# Nanobody recognition of a CTR9-like protein

The target is the RNA polymerase-associated protein CTR9-like, from Bilateria.

Target sequence, possibly a single domain of the protein: MAAGSIEIPLRDTDEVIELDLDQLPEGDEVLSILRQEVAPLHIWVTLALEYYKSNYVEDFVKILDASRTDAGLDYPNFERDQMRALDTLAAFYVQKAHKEKNKDKKRELFTQATLLYTTADKIIMYDQLKLISFSIITVISAHKFGFSFLETL

Starting nanobody, numbered sequentially along the chain: QVQLVESGGGLVQAGGSLRLSCAASGRINSKYLVGWFRQAPGKEREFVAAIPLSSNIRYYADSVKGRFTISRDNAKNTVYLQMNSLKPEDTAVYYCAAVEGDIRVFLSQEGAYWGQGTQVTVSS

Predicted starting complex, target first:
């Protein structure tokens, strides 16, 4: 067996697209497919991470960035995958910023990361407020341990 | 303008394997998608698998995913269908097809070139 595969369901049909993880196609081709099929966000995130693992960094960024507007969200708890996508992309920009020697480019990268983390924080706060009917202690605990929860995503 | 010749069909027991080949010739280029349909007696022709000649994206019917693998050898202009874990319901005439276009054009069969078909029979 190969290292594994990811399936993208074709919309409106019973057919599937199978992508071999050890022979990833061109990132622009996959992006076109993800958009055309309105693939669920968790598939976008999984695929982007595979491109990163394979050192296709530009494709990783393209896929995650496009997922913010183009991914399918009609499944339960999609907000978790939104946070994963934003946190993953933000962490990448932080890592890149630490390696950047040009001070203006470094600042630009940290600014992009901050915007992504801020967006993710809004999603976390909204998700926590949806659960606030349970208790205020849950919100306080999430602030205390939200850092470690995000680290495990 | 495009000629397709299938080979590799035959009789096999359930659980067995076969490998079909489709040799393409004529005015075929990187814009083509080549793949397979099958037709069992009394049934409509149904999609099995397809592969673009210019990428390693592979398309499968849900009924064959995980069991069949489509591949190509561009040097030989040949597309292969490796069929594993065969079931009696896989019994059909398998047709190689080619279109210039994307998967939606292939699924529509519009403008397709066809091979002669090769019989695959899976016995219990």
């Amino acid at each position: 067996m190969a290292a594994g595969s990811i399936e993208i369901p074709l919309r409106d049909t019973d057919e599937v697209i199978e992508l071999d993880l050890d022979q990833l196609p061109e990132g622009d081709e996959v992006l076109s497919i993800l958009r055309q099929e309105v693939a669920p966000l968790h598939i976008w995130v999984t695929l982007a991470l595979e491109y990163y693992k394979s050192n296709y960094v530009e494709d990783f960024v393209k896929i995650l960035d496009a997922s913010r507007t183009d991914a399918g969200l009609d499944y339960p708890n999609f907000e978790r995958d939104q946070m994963r996508a934003l946190d993953t992309l933000a962490a990448f920009y932080v890592q890149k910023a630490h390696k950047e020697k040009n001070k203006d480019k470094k600042r630009e990268l940290f600014t992009q990361a901050t915007l992504l983390y801020t967006t993710a924080d809004k999603i976390i706060m909204y998700d926590q407020l949806k659960l606030i009917s349970f208790s205020i202690i849950t919100v306080i605990s999430a602030h205390k341990f939200g850092f470690s929860f995000l680290e495990t995503l | 303008q495009v000629q397709l010749v299938e080979s590799g069909g035959g009789l096999v027991q359930a659980g067995g394997s076969l490998r079909l080949s489709c040799a393409a010739s004529g005015r075929i280029n990187s814009k083509y998608l080549v793949g397979w349909f099958r037709q069992a007696p009394g049934k409509e022709r149904e999609f099995v698998a397809a592969i673009p000649l210019s990428s390693n994206i592979r398309y499968y019917a849900d009924s064959v995913k995980g069991r069949f693998t489509i591949s190509r050898d561009n040097a030989k202009n040949t597309v292969y269908l490796q069929m594993n874990s065969l079931k009696p319901e896989d019994t059909a005439v398998y047709y190689c097809a080619a279109v210039e276009g994307d998967i939606r054009v292939f699924l529509s069969q519009e403008g397709a070139y066809w091979g002669q078909g090769t019989q695959v029979t899976v016995s219990s």

All structures here are computed, and every statement about binding rests on those models rather than on measurement.

## Arg58→Lys

Arg58, in the nanobody's CDR2, pairs its backbone with that of target Glu18 and forms a salt bridge with Asp20 on the same strand. Replacing it with lysine is predicted to improve binding, and this mutant becomes the working design.

Lys58 keeps both interactions. Elsewhere, binder Arg104 no longer lies close to the like charge of target Arg11. That relief may help, or lysine may simply fit better beside Asp20, but the local contacts do not explain the gain.

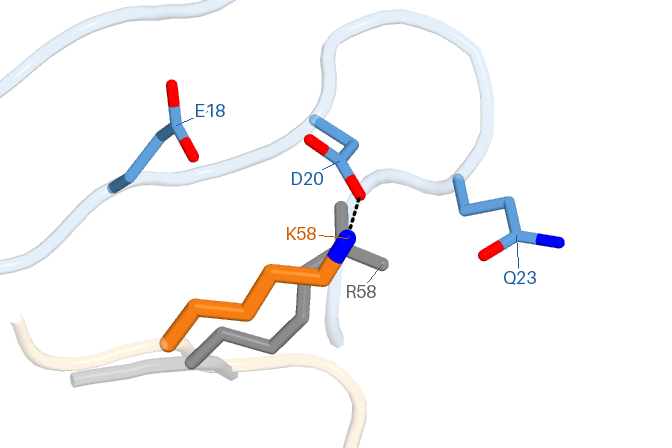
Arg58→Lys beside target Glu18, Asp20 and Gln23, with the old side chain in gray, the new one in orange and target residues in blue. Here and below, any dashes link polar atoms that lie close in one sampled model; a bond that most other predictions lack is treated as absent in the text.

## Ile103→Ser

Ile103 in CDR3 rests against Leu10, in a loop of the target. The mutation to serine is predicted to impair binding severely, and the working design keeps isoleucine.

The mutant cannot be placed on the target with confidence, so its contacts are unknown. A small hydroxyl-bearing side chain is probably a poor substitute for the hydrocarbon that covers Leu10, though isoleucine may also support the shape of CDR3.

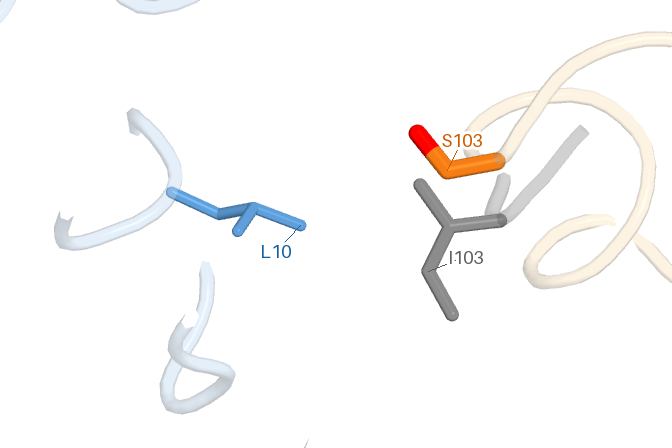
Ile103→Ser with target Leu10.

## Asn56→Pro

Asn56 in CDR2 lies against the target's loop residue Gln23 and hydrogen-bonds to it. With proline here, predicted binding improves, and the mutation is carried forward.

Pro56 gives up the hydrogen bond but touches both Gln23 and Pro25, while framework Lys65 gains packing against target Glu7. The ring likely offers a better surface to this loop and may stiffen CDR2 in a useful shape. An exposed hydrogen bond can be cheap to lose, since water competes for both partners.

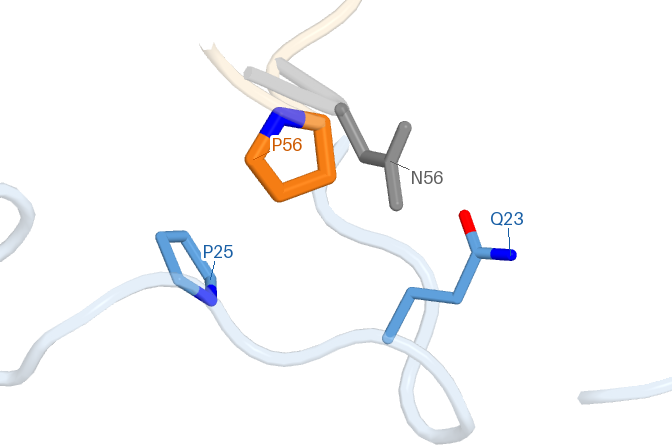
Asn56→Pro with target Gln23 and Pro25.

## Lys58→Ile

Binder Lys58 holds the backbone pairing with target Glu18 and the salt bridge to Asp20. Isoleucine in its place is predicted to impair binding greatly, so lysine stays.

Modelling yields no reliable arrangement of this complex. Isoleucine generally suits strands, but it has no charge to offer Asp20, which is the likeliest source of the loss.

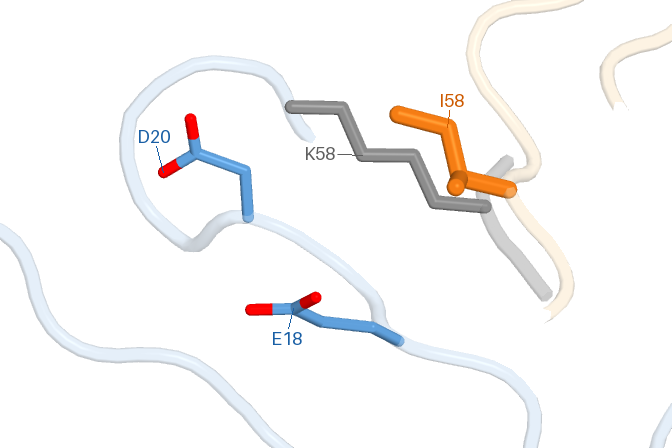
Lys58→Ile with target Glu18 and Asp20.

## Lys58→Gln

The next mutant exchanges the same lysine, partner to target Glu18 and Asp20, for the neutral but polar glutamine. A large impairment of binding is predicted, and the working design is unchanged.

Gln58 preserves the backbone bond to Glu18, and binder Asp62 even gains a backbone bond to target Asp14, but the salt bridge is gone. Arginine and lysine both serve at position 58 while isoleucine and glutamine do not, which points to positive charge as the requirement.

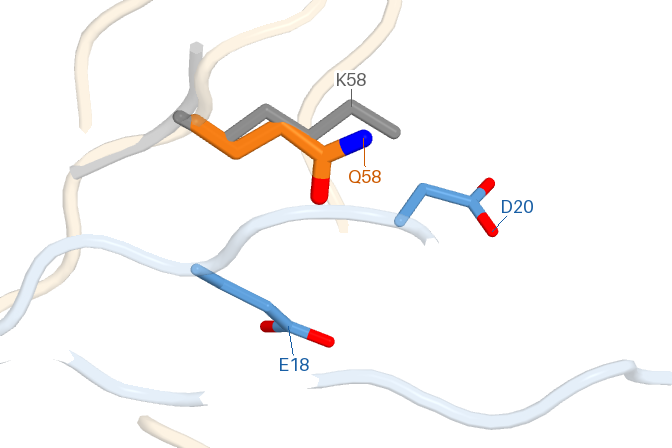
Lys58→Gln with target Glu18 and Asp20.

## Ile57→Pro

Ile57 in CDR2 sits where several parts of the target meet, touching Leu19 on the strand, Pro25 in the loop, and Glu29 and Ile33 on a helix. Proline is predicted to impair binding and is not adopted.

Pro57 reaches the same residues, and binder Arg104 gains a hydrogen bond to the backbone of target Arg11, so the contacts do not account for the loss. One possibility is that a second consecutive proline restricts the backbone just before it pairs with the target strand.

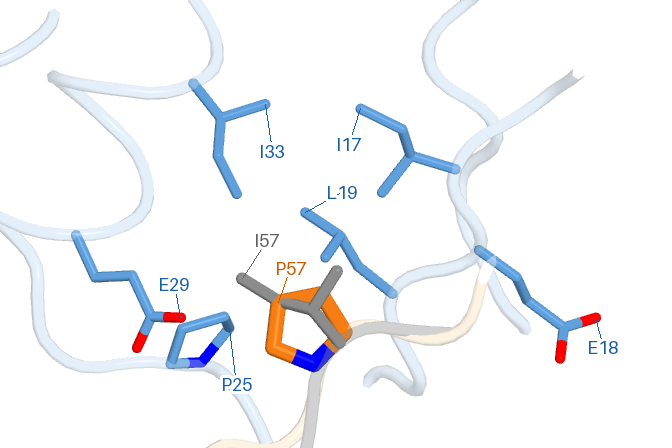
Ile57→Pro among target Ile17, Glu18, Leu19, Pro25, Glu29 and Ile33.

## Leu107→Val

Leu107 in CDR3 leans against Glu15, in a target loop. Shortening it to valine is predicted to impair binding, and leucine is retained.

Val107 only grazes Glu15. Even a charged residue has methylene groups against which a nonpolar neighbour can rest, and leucine seems to have the reach for this that valine lacks.

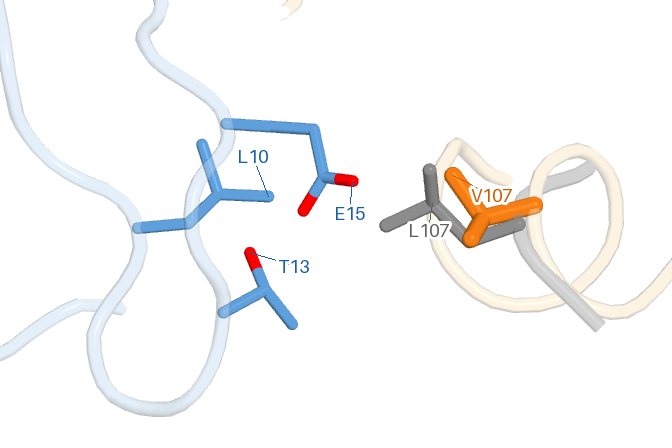
Leu107→Val near target Leu10, Thr13 and Glu15.

## Ile57→Val

Binder Ile57, in contact with target Leu19, Pro25, Glu29 and Ile33, now loses a single carbon to become valine. This is predicted to improve binding, and Val57 joins Pro56 and Lys58 in the working design.

Valine keeps the hydrophobic partners Leu19, Pro25 and Ile33 and withdraws from Glu29. The site appears to prefer a compact side chain that covers its nonpolar surface without crowding the acid. Unlike proline, valine also retains the β-branching that favors an extended backbone.

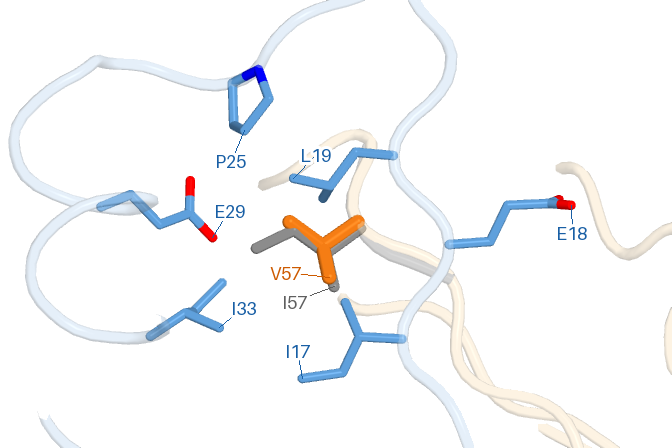
Ile57→Val among target Ile17, Glu18, Leu19, Pro25, Glu29 and Ile33.

## Arg104→Tyr

In the current model, CDR3 residue Arg104 forms salt bridges with target Asp12 in a loop and Glu37 on a helix, while again lying near the positive Arg11. The tyrosine mutant is predicted to impair binding and is set aside.

Tyr104 lies against Gln36 and Glu37 and hydrogen-bonds to the latter, and binder Lys65 loses its packing with target Glu7. These new contacts, and the removal of repulsion from Arg11, apparently do not repay the loss of the salt bridges.

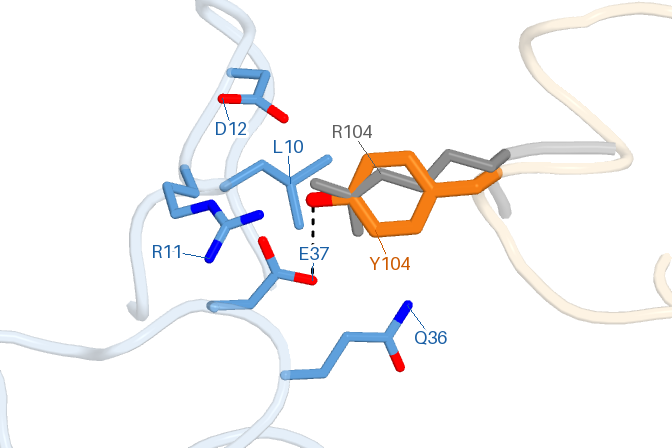
Arg104→Tyr with target Leu10, Arg11, Asp12, Gln36 and Glu37.

## Tyr59→Trp

Tyr59 in CDR2 lies against Ile17 of the target strand. Enlarging it to tryptophan is predicted to impair binding sharply, so tyrosine remains.

Trp59 touches Leu10 as well as Ile17, and nothing in those contacts explains so large a loss. The bulkier ring may be hard to accommodate beside the paired backbones. More contact does not necessarily mean a better fit.

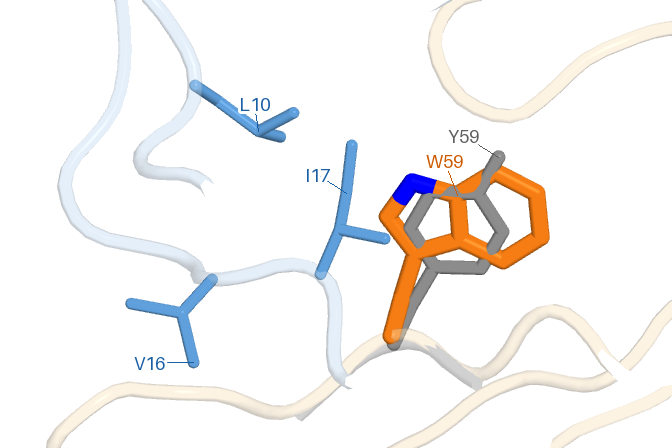
Tyr59→Trp with target Leu10, Val16 and Ile17.

## Val57→Leu

Binder Val57 nestles among target Leu19, Pro25 and Ile33. For leucine at this position, the prediction is greatly impaired binding, and the working design keeps valine.

Leu57 retains those partners and extends to Ile17 and Glu29, while binder Lys65 loses contact with target Val16. Leucine branches farther from the backbone than its isomer isoleucine, and may wedge the surfaces apart. Across the variants tried here, shape seems to matter more than hydrophobicity alone.

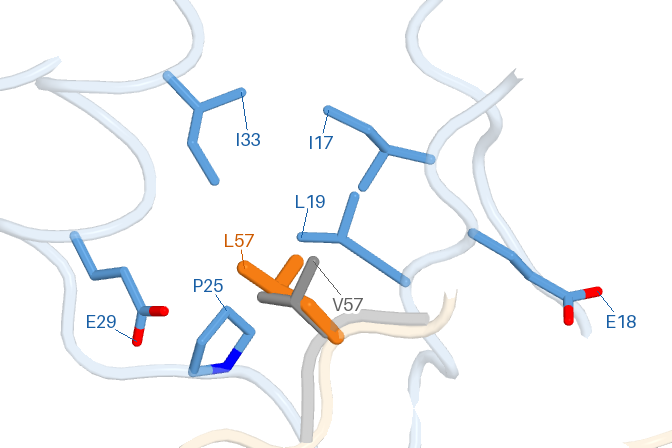
Val57→Leu among target Ile17, Glu18, Leu19, Pro25, Glu29 and Ile33.

## Ser55→Arg

Ser55 in CDR2 hydrogen-bonds to Glu29 on the target helix. Arginine here is predicted to impair binding substantially and is not carried forward.

Arg55 does lie along Glu29 and form a salt bridge with it, but binder Val57 loses contact with target Pro25 and Ile33. Making room for the long side chain probably displaces CDR2, trading well-fitted hydrophobic contacts for an ion pair worth less.

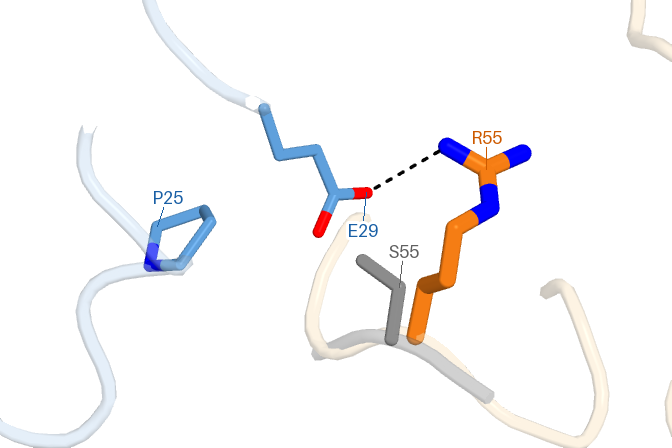
Ser55→Arg with target Pro25 and Glu29.

## Tyr59→Lys

Binder Tyr59, the neighbour of target Ile17, is next changed to lysine. Predicted binding is heavily impaired, and tyrosine again stays.

Lys59 still reaches Ile17, but binder Lys65 no longer touches target Val16. A flexible, charged chain likely covers isoleucine less well than a flat ring does, and it finds no acidic partner. Together with the tryptophan mutant, this suggests a need for an aromatic ring of moderate size.

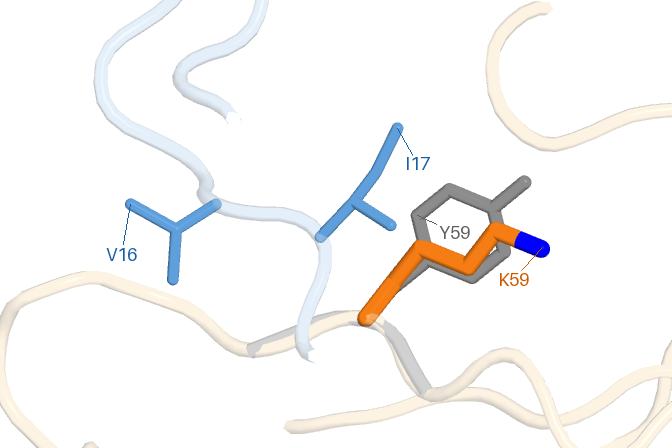
Tyr59→Lys with target Val16 and Ile17.

## Pro56→Asn

Binder Pro56 rests against target Gln23 and Pro25, and this mutation restores the original asparagine, now beside Val57. The reversion is predicted to impair binding, so proline is kept.

Asn56 makes only glancing contact with Glu18 and Gln23, although binder Val57 now touches target Glu29. Proline is thus preferred whether isoleucine or valine follows it, which supports a contribution from the ring's own packing or rigidity.

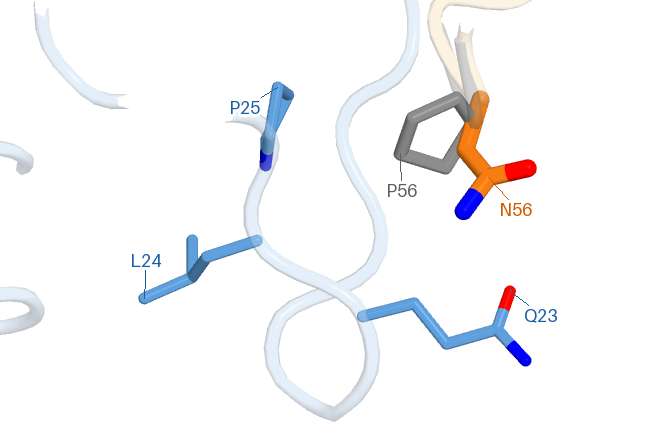
Pro56→Asn with target Gln23, Leu24 and Pro25.

## Arg104→Leu

Binder Arg104 spans target Asp12 and Glu37, close to Arg11. Substituting leucine is predicted to impair binding drastically, leaving the working design as it is.

The modelled position of this mutant is too uncertain for its contacts to be read. Leucine can supply neither a charge nor a side-chain hydrogen bond, so it would presumably leave both acids without a partner.

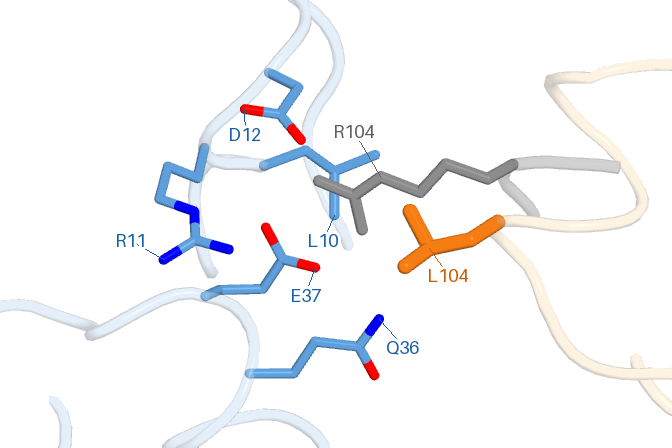
Arg104→Leu with target Leu10, Arg11, Asp12, Gln36 and Glu37.

## Arg104→His

Histidine now replaces the same arginine, with its salt bridges to target Asp12 and Glu37. This mutation is predicted to impair binding by a wide margin, and arginine is retained.

His104 hydrogen-bonds to Glu37 but forms no salt bridge. It is shorter than arginine and mostly uncharged at neutral pH. All the substitutions here suggest that length and positive charge matter, with tyrosine perhaps losing least because it adds packing against the helix.

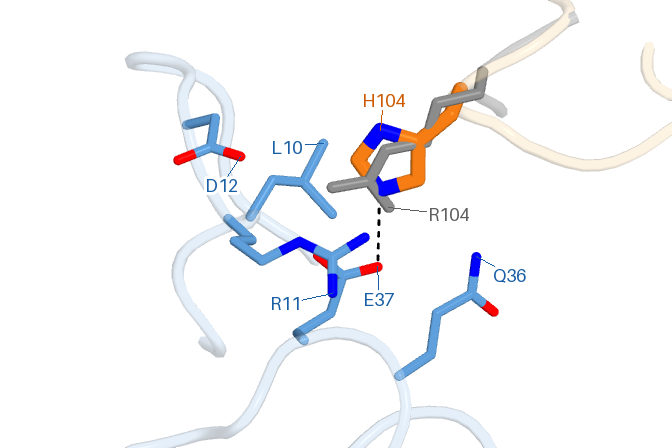
Arg104→His with target Leu10, Arg11, Asp12, Gln36 and Glu37.

## The final design

The best design combines Asn56→Pro, Ile57→Val and Arg58→Lys, all in CDR2. It is predicted to bind far better than the starting nanobody, and its interface is modelled with confidence.

Final sequence: QVQLVESGGGLVQAGGSLRLSCAASGRINSKYLVGWFRQAPGKEREFVAAIPLSSPVKYYADSVKGRFTISRDNAKNTVYLQMNSLKPEDTAVYYCAAVEGDIRVFLSQEGAYWGQGTQVTVSS

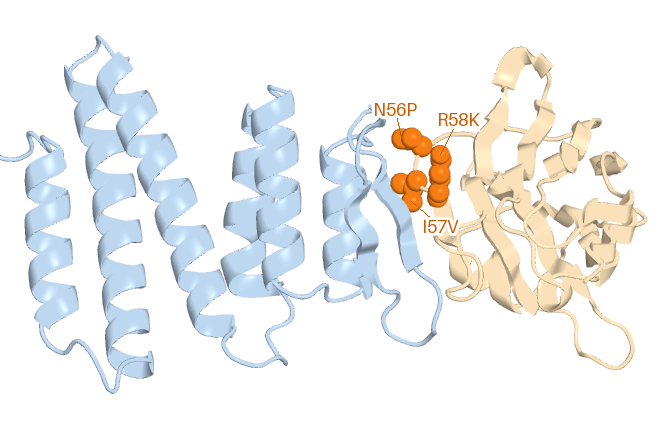
The whole final complex, with the target in pale blue, the binder in pale orange and the side chains that differ from the start as orange spheres.

## What the target asks of a binder

The predictions favor a binder that pairs with the target's strand, through backbone bonds from Lys58 to Glu18 and from framework Tyr60 to Val16. Positive side chains flank this pairing: Lys58 meets target Asp20, and Arg104 meets Asp12 and Glu37. Framework Lys65 also forms a salt bridge with target Glu7, and Phe47 rests against Glu15, though neither binder residue is tested by mutation.

The other favored side chains appear to be a matter of fit. They are a small polar serine at 55 for target Glu29, proline at 56 for Gln23 and Pro25, compact valine at 57 for Leu19, Pro25 and Ile33, tyrosine at 59 for Ile17, and leucine at 107 for Glu15. Isoleucine is preferred to serine at 103, although its early contact with Leu10 is not evident in the final model.

The models argue against removing the charge at 58 or 104, shrinking 103 or 107, placing proline at 57 or lysine at 59, and adding bulk at 55, 57 or 59. On this surface, an extra contact or salt bridge is not expected to help if it disturbs the close fit of CDR2.